Editing a two-helix minibinder against a plant repeat protein

The starting design was a minibinder whose second helix lay along the helices of its target, the pentacotripeptide-repeat region of a PRORP domain-containing protein from rosids. Its first helix added support from the side.

Target: MYMKCGDADSARKLFDKMPVKNAISWNSMIFGLVQQGQFNEALHVFHDMQRIGLRPGNVTLVAVLNSCSNLGKLELGKWVYAYIDKNQIKADGFIGNALVDMYTKCGSTEQAFGVFQRMECKDVFSYTAMIVGFTMNGEAERALDIFAEMMMVGIKPDEVTLLAFFLHVVMQKW

Starting design: DDDEFSADAILAAFDAKDAADDEFMRRLLEAAAEDDDEDSDRAILRGMQYIFYGRSLRQIIREVLRQ

Co-folded model of the target and the binder:
Amino acid sequence: MYMKCGDADSARKLFDKMPVKNAISWNSMIFGLVQQGQFNEALHVFHDMQRIGLRPGNVTLVAVLNSCSNLGKLELGKWVYAYIDKNQIKADGFIGNALVDMYTKCGSTEQAFGVFQRMECKDVFSYTAMIVGFTMNGEAERALDIFAEMMMVGIKPDEVTLLAFFLHVVMQKW
Amino acid sequence: DDDEFSADAILAAFDAKDAADDEFMRRLLEAAAEDDDEDSDRAILRGMQYIFYGRSLRQIIREVLRQ
């Protein structure tokens, strides 16, 4: 509701004045801030959520990792990973994909690859994130190795995968 | 000359996709405000992953195309 005003500052002020806050309210605020590209503010709200003892759900963890990815905040991303591990949340599926994306966008391709290799539930996004990560960090041959593995295990490329391949081709001409 | 038309077409398609994704994310946010179970969380996580990542990648490609 309040995020429709098109101003994250206004939404934050209205959120602060709400008489009742719960995990859903905090999750919705963080999700909305990330959707609007207000990554620093999303991280501030996440910090406040932690201070009052509310446990973040998977939606919030993915949103926070996305913020770290976009801001290049490697140390905070590592902290989120440690939090995930401490609470015995599996770094797999959506969480695993978000970690791979965070590490690749922060320039830590070996740590991203480590998460990727340990994931049991790899999907089209797992492979695509690794392909983009190796491509962006100058490891073009490794990106092609991941693409070949994706095809060998029978995971069909989707629209986002084709964009990643297009990026790879364009960057090779440079 | 054809390269400029091709890049413009790609950029226009990206803008249209970003706009469609904005509307989808708005609806996802509205659903999240009513969300009370894990099946809804899974649907939201799938949408977030697809849309956030696609947008990020389109932005990277925009930057490469404008060099």

Binder Leu45 and Met48 covered a hydrophobic patch around target Val59 and Val62, binder Gln49 and Tyr53 met a more polar middle stretch, and binder Leu57 and Ile61 rested near target Leu167. Every structure and outcome here was computed, with effects judged by comparing predicted interfaces, and nothing was measured. Each step edited the parent sequence, meaning the best design so far. Edited residues are the binder's, and the partners they touch are the target's.

Step 1. Ile44Met, Phe52Met and Leu57Asn changed the second helix, where Ile44 touched Phe31 and Val59, Phe52 touched Phe31, Val34, Gln35 and Asn66, and Leu57 touched Val132, Leu163 and Ala164. Predicted binding was about unchanged, so the parent sequence stayed. Met44 kept its partners, Met52 kept Val34 and Asn66, and Asn57 only grazed the surface. The contacts did not explain why the lost packing cost so little.

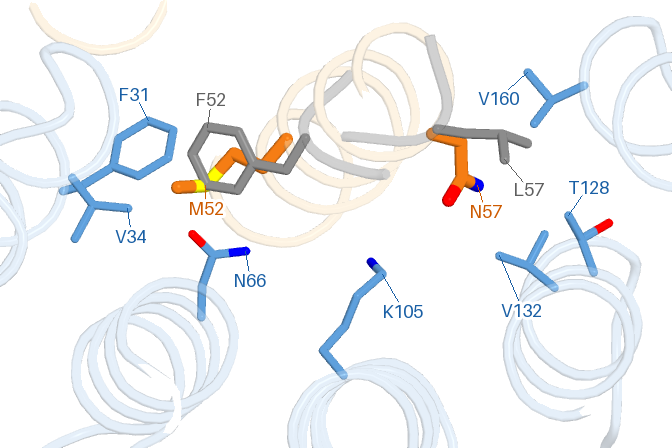
Leu57Asn and Phe52Met near target Val34, Asn66 and Val132, with old side chains gray, new ones orange and target residues blue. The close-ups each come from a single predicted structure, whose polar contacts are dashed; the text counts only contacts that most of the models share.

Step 2. Tyr50Arg replaced a ring that lay on Phe125 and Val160 and hydrogen-bonded to Glu159. Tyr53Leu replaced one that touched Asp101, Thr128, Ala129, Val132 and Val160 and bonded to the Thr128 backbone. The pair was predicted to improve binding and was carried forward. Arg50 hardly reached the target, while Leu53 settled against Phe125, Thr128, Ala129 and Val160. A compact nonpolar side chain may have fitted this site better, though neither edit was tested alone.

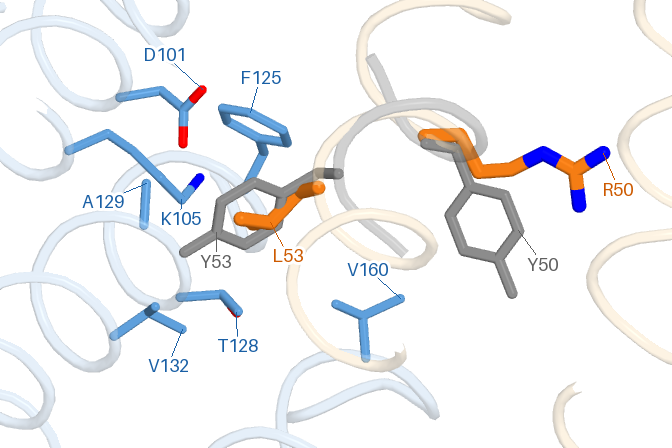
Tyr53Leu and Tyr50Arg beside target Phe125, Thr128, Ala129 and Val160.

Step 3. Gln49Asn shortened an amide that lay against Phe94, Asn97 and Phe125 and hydrogen-bonded to Asn97 and Asp123. Gly54Ala added a methyl group where glycine skimmed Val160 and Leu163. This design came out ahead in the prediction and became the parent sequence. Asn49 gave up Asp123 but kept the rest, and Ala54 rested on Val160. The shorter amide may have fitted more snugly, and alanine also favors a helix more than glycine does.

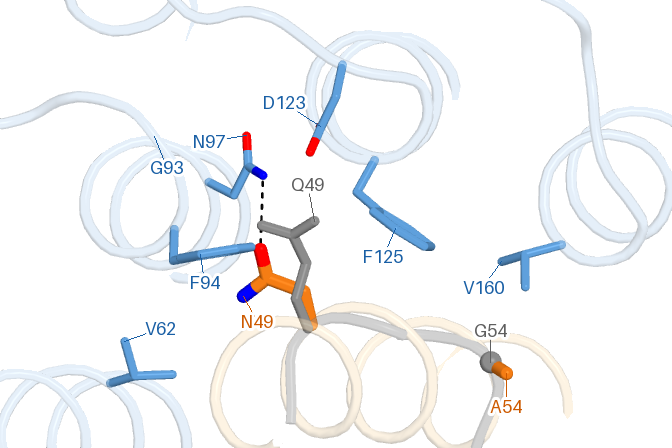
Gln49Asn and Gly54Ala with target Phe94, Asn97, Phe125 and Val160.

Step 4. Met48Phe altered the residue covering Phe31, Val59, Val62 and Ala63, and Leu57Val the one against Val132, Leu163, Ala164 and Leu167. The variant was predicted to bind worse and was dropped. Phe48 traded Val59 and Ala63 for Val34 and Asn66, while binder Phe52 lost Val34 and Val62. Val57 reached only Val132 and Leu163. Since step 1 had tolerated asparagine at 57, crowding by the rigid ring at 48 seemed the likelier cause.

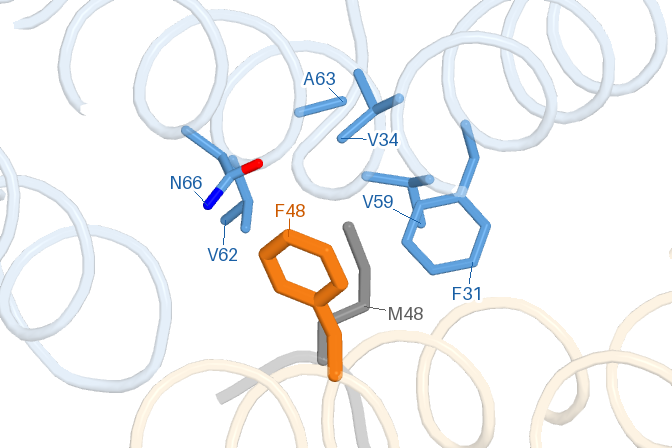
Met48Phe among target Phe31, Val34, Val59 and Val62.

Step 5. Leu45Phe enlarged a residue seated among Asn58, Val59, Val62 and Phe94, and Asn49Ala removed the amide bonded to Asn97. The pair was predicted to impair binding severely and was discarded. Phe45 held only Val62 and Phe94, and Ala49 only Phe125. A new salt bridge from binder Arg50 to target Glu159 apparently could not make up for the poorer packing and missing hydrogen bond.

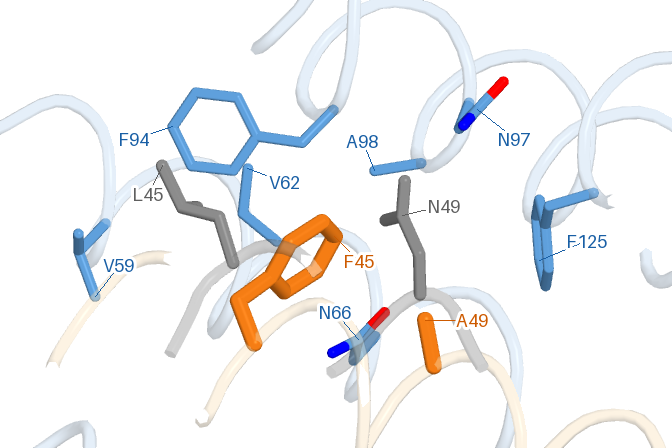
Leu45Phe and Asn49Ala facing target Val62, Phe94 and Asn97.

Step 6. Arg26Asp reversed a first-helix charge that had no stable partner, and Leu57Ile reshaped the side chain against Val132, Leu163, Ala164 and Leu167. Binding was predicted to improve, and both edits were kept. Ile57 retained the same partners and Asp26 brushed Gln35. Binder Ala32 also gained target Phe31, and binder Arg58 gained target Leu163. Slightly closer seating of both helices was a possible reason.

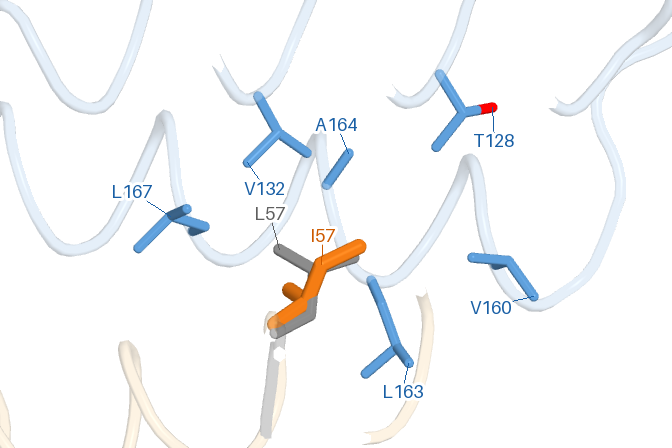
Leu57Ile against target Val132, Leu163, Ala164 and Leu167.

Step 7. Asn49Phe replaced the amide bonded to Asn97 and the Phe94 backbone, while Leu53Asn made the side chain on Phe125, Thr128, Ala129 and Val160 polar. The design came out far behind in the prediction and was set aside. Phe49 lay against Asn97, Ala98 and Phe125 without hydrogen bonds, and Asn53 merely skirted Asp101 and Val160. Swapping polar and nonpolar character probably mismatched both sites.

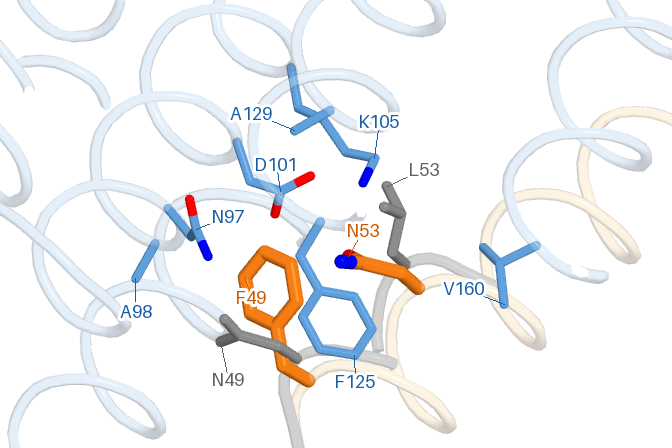
Asn49Phe and Leu53Asn near target Asn97, Phe125 and Val160.

Step 8. Asp1Ser changed the free amino terminus, and Ala33Glu a first-helix residue that grazed Ile24 and Ser28. The prediction hardly moved, and the parent sequence stood. Ser1 stayed clear of the target and Glu33 leaned on Ser28, a peripheral contact that seemed to add little.

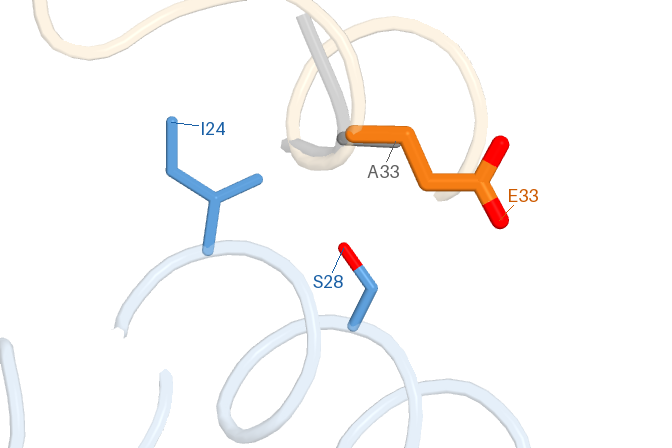
Ala33Glu beside target Ile24 and Ser28.

Step 9. Leu29His replaced a first-helix leucine lying on Ser28, Phe31 and Gly32, and Ala33Glu again lengthened its neighbor. The variant came out level in the prediction and was not adopted. His29 kept Phe31 and hydrogen-bonded to Ser28 and Gln35, and Glu33 also bonded to Ser28. Such bonds at the edge of an interface may only replace bonds to water.

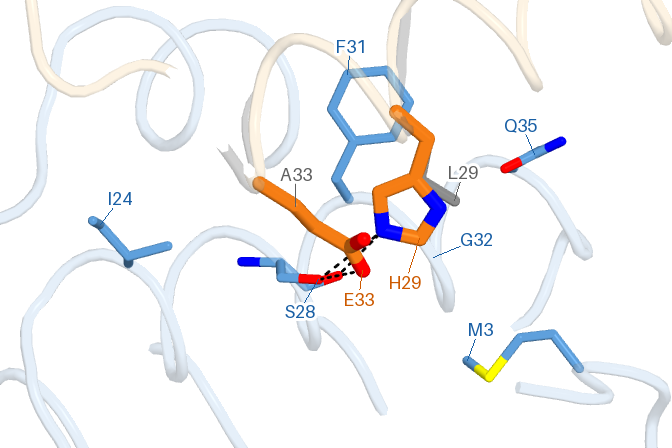
Leu29His and Ala33Glu with target Ser28, Phe31 and Gln35.

Step 10. Leu29His, at the same site over Phe31, was paired with Ser6Ala, which had no target partner. The design was predicted to bind about as well, leaving the parent sequence in place. Ala6 made no contact, and His29 again bonded to Ser28 and lay on Phe31. Either leucine or histidine appeared to suit this rim.

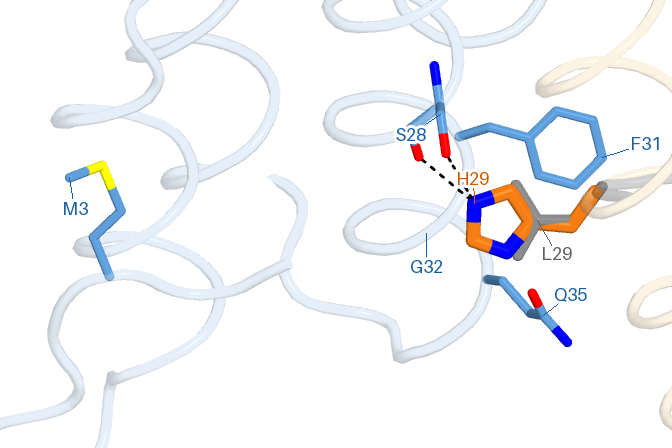
Leu29His next to target Ser28, Phe31 and Gly32.

Step 11. Phe52His changed the ring against Val34, Val62 and Asn66, and Ile61Val trimmed the residue on Phe166 and Leu167. Predicted binding stayed much the same, and neither edit was kept. Val61 held both partners, while His52 left the valines and hydrogen-bonded to Ser69 and Asp101. Polar bonds may have offset the lost packing.

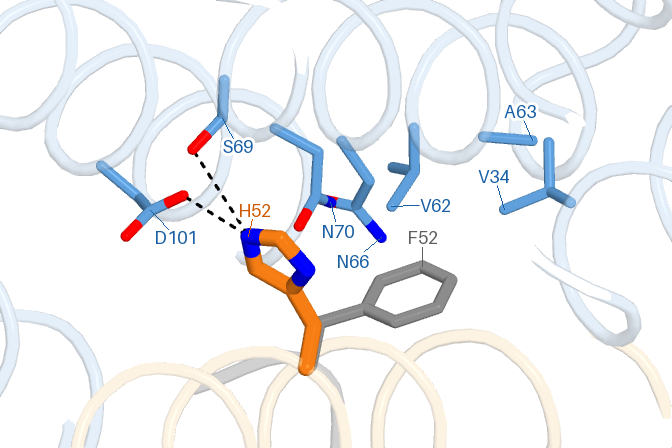
Phe52His among target Val34, Asn66, Ser69 and Asp101.

Step 12. Leu53Tyr restored the original ring at the site lined by Phe125, Thr128, Ala129 and Val160, and Arg58Glu reversed the charge beside Leu163. The variant was predicted to bind far worse and was dropped. It could not be placed reliably on the target, so no contacts explained the result. The starting design had accommodated Tyr53, which left Glu58 or the changed surroundings under suspicion too.

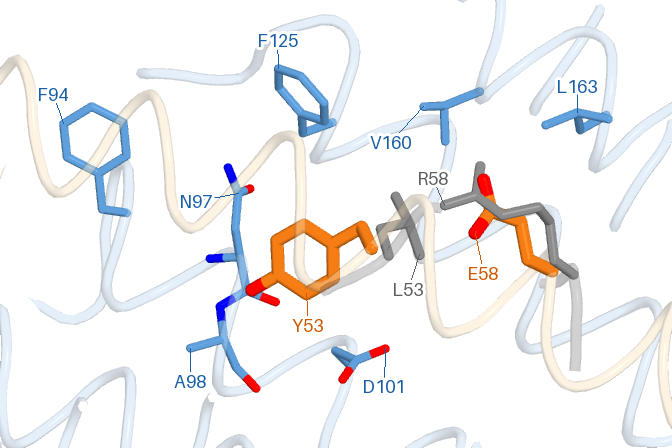
Leu53Tyr and Arg58Glu, shown with target Phe125, Val160 and Leu163.

Step 13. Leu45Ile and Met48Val altered the pair covering Val59 and Val62, and Phe52Gln the adjoining ring on Val34, Val62 and Asn66. Together they came out behind in the prediction and were discarded. Ile45 lost Asn58, Val48 reached only Phe31, and Gln52 made just glancing contacts. The hydrophobic patch was probably left poorly covered.

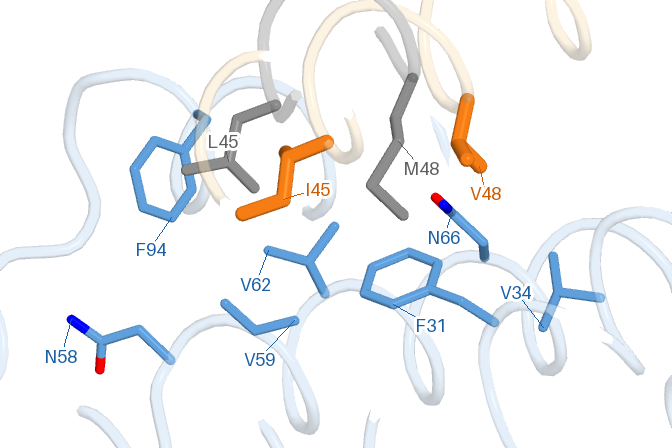
Leu45Ile and Met48Val over target Phe31, Val59, Val62 and Phe94.

Step 14. Met25Trp, Arg46Met and Arg58Tyr replaced residues touching, respectively, Phe31 and Gln35, Phe94, and Leu163. They were predicted to impair binding greatly, and none was kept. Each new residue held the same partners, but binder Leu29 lost target Ser28, and binder Asn49 lost its bond to the target's Phe94 backbone. Added bulk may have shifted the binder, although these small changes did not explain so large a drop.

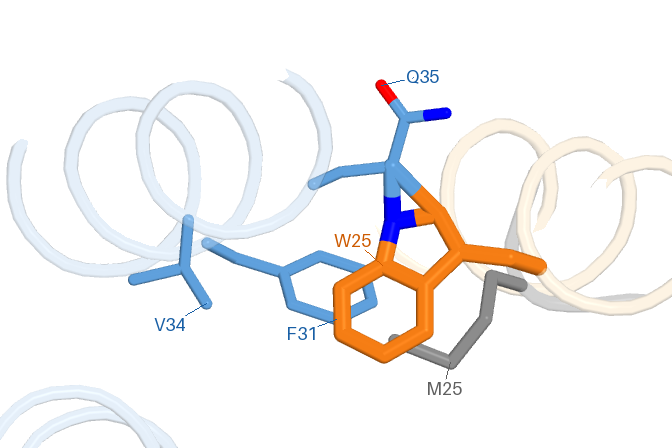
Met25Trp against target Phe31, Val34 and Gln35.

Step 15. Ala16Glu and Ala31Leu changed first-helix positions without target partners, and Ile60Ala shrank a residue touching Lys105, Met136 and Leu167. This design was predicted to bind better and became the parent sequence. Glu16 and Leu31 stayed off the target, and Ala60 kept Met136 and Leu167. Binder Ile44 gained target Phe31, and binder Arg55 bonded to target Gln35. Less bulk at 60 may have let the helix settle, but the other edits could have acted through the binder's fold.

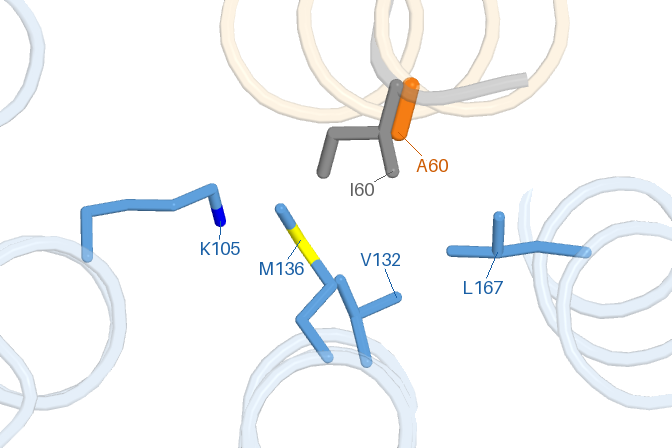
Ile60Ala near target Lys105, Met136 and Leu167.

Step 16. Met48Leu changed the residue spanning Phe31, Val59, Val62 and Ala63, and Leu53Arg put a charge against Thr128, Ala129 and Val160. The pair came out far behind in the prediction and was dropped. Leu48 kept only Phe31. Arg53 held the same partners, but binder Ala54 came off target Val160. Lost reach at 48 and a charge in a largely nonpolar site were both plausible causes.

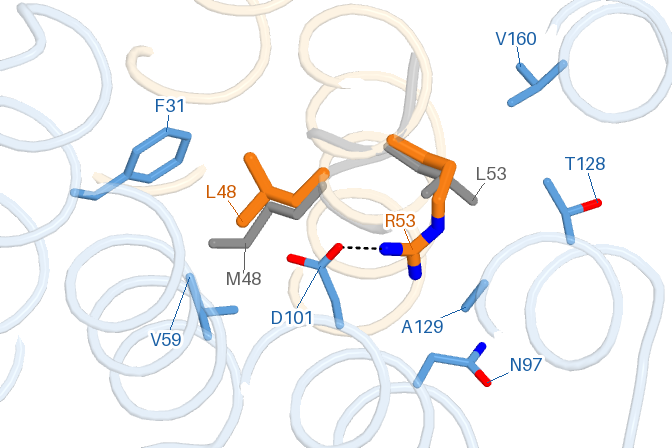
Leu53Arg and Met48Leu with target Phe31, Val59, Ala129 and Val160.

Step 17. Arg46Tyr replaced a side chain lying on Phe94 and Phe125, and Gln67Trp changed the free carboxyl terminus. No real change in binding was predicted, so the parent sequence remained. Tyr46 lay on the same rings and Trp67 found no partner, suggesting that the charge at 46 was dispensable.

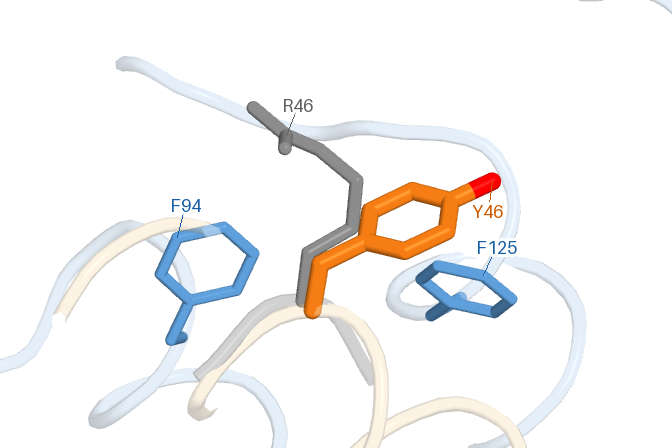
Arg46Tyr against target Phe94 and Phe125.

The best design came from step 15 and was predicted to bind far better than the start, with a confidently modelled interface. It carried Ala16Glu, Arg26Asp, Ala31Leu, Gln49Asn, Tyr50Arg, Tyr53Leu, Gly54Ala, Leu57Ile and Ile60Ala.

Final design: DDDEFSADAILAAFDEKDAADDEFMDRLLELAAEDDDEDSDRAILRGMNRIFLARSIRQAIREVLRQ

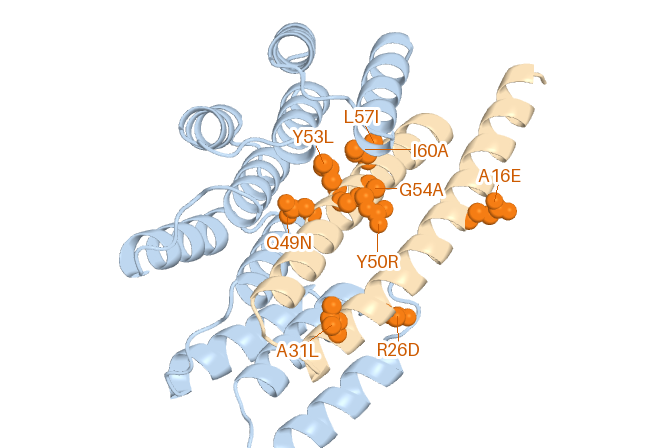
The final complex, with the target pale blue, the binder pale orange and side chains that differ from the start as orange spheres.

For this target, the predictions favored a helix anchored at binder positions 45, 48, 49 and 53, although edits there were never tested singly. They preferred leucine at 45 and a long, flexible methionine at 48 over target Val59 and Val62. Position 49 did best with a short amide bonding to target Asn97 and the Phe94 backbone, and 53 with a compact hydrophobe against target Ala129 and Val160. Further along, the favored binder had alanine at 54 and 60, with Ile57 and Ile61 on the nonpolar surface around target Leu167.

Binder positions 29, 33 and 52 tolerated polar residues, but their extra hydrogen bonds brought no predicted gain. The predictions argued against rings or β-branched residues at 45 and 48, leucine at 48, losing the amide at 49, and polar, charged or bulky residues at 53. They also argued against the combination of large aromatics at 25 and 58 with methionine at 46.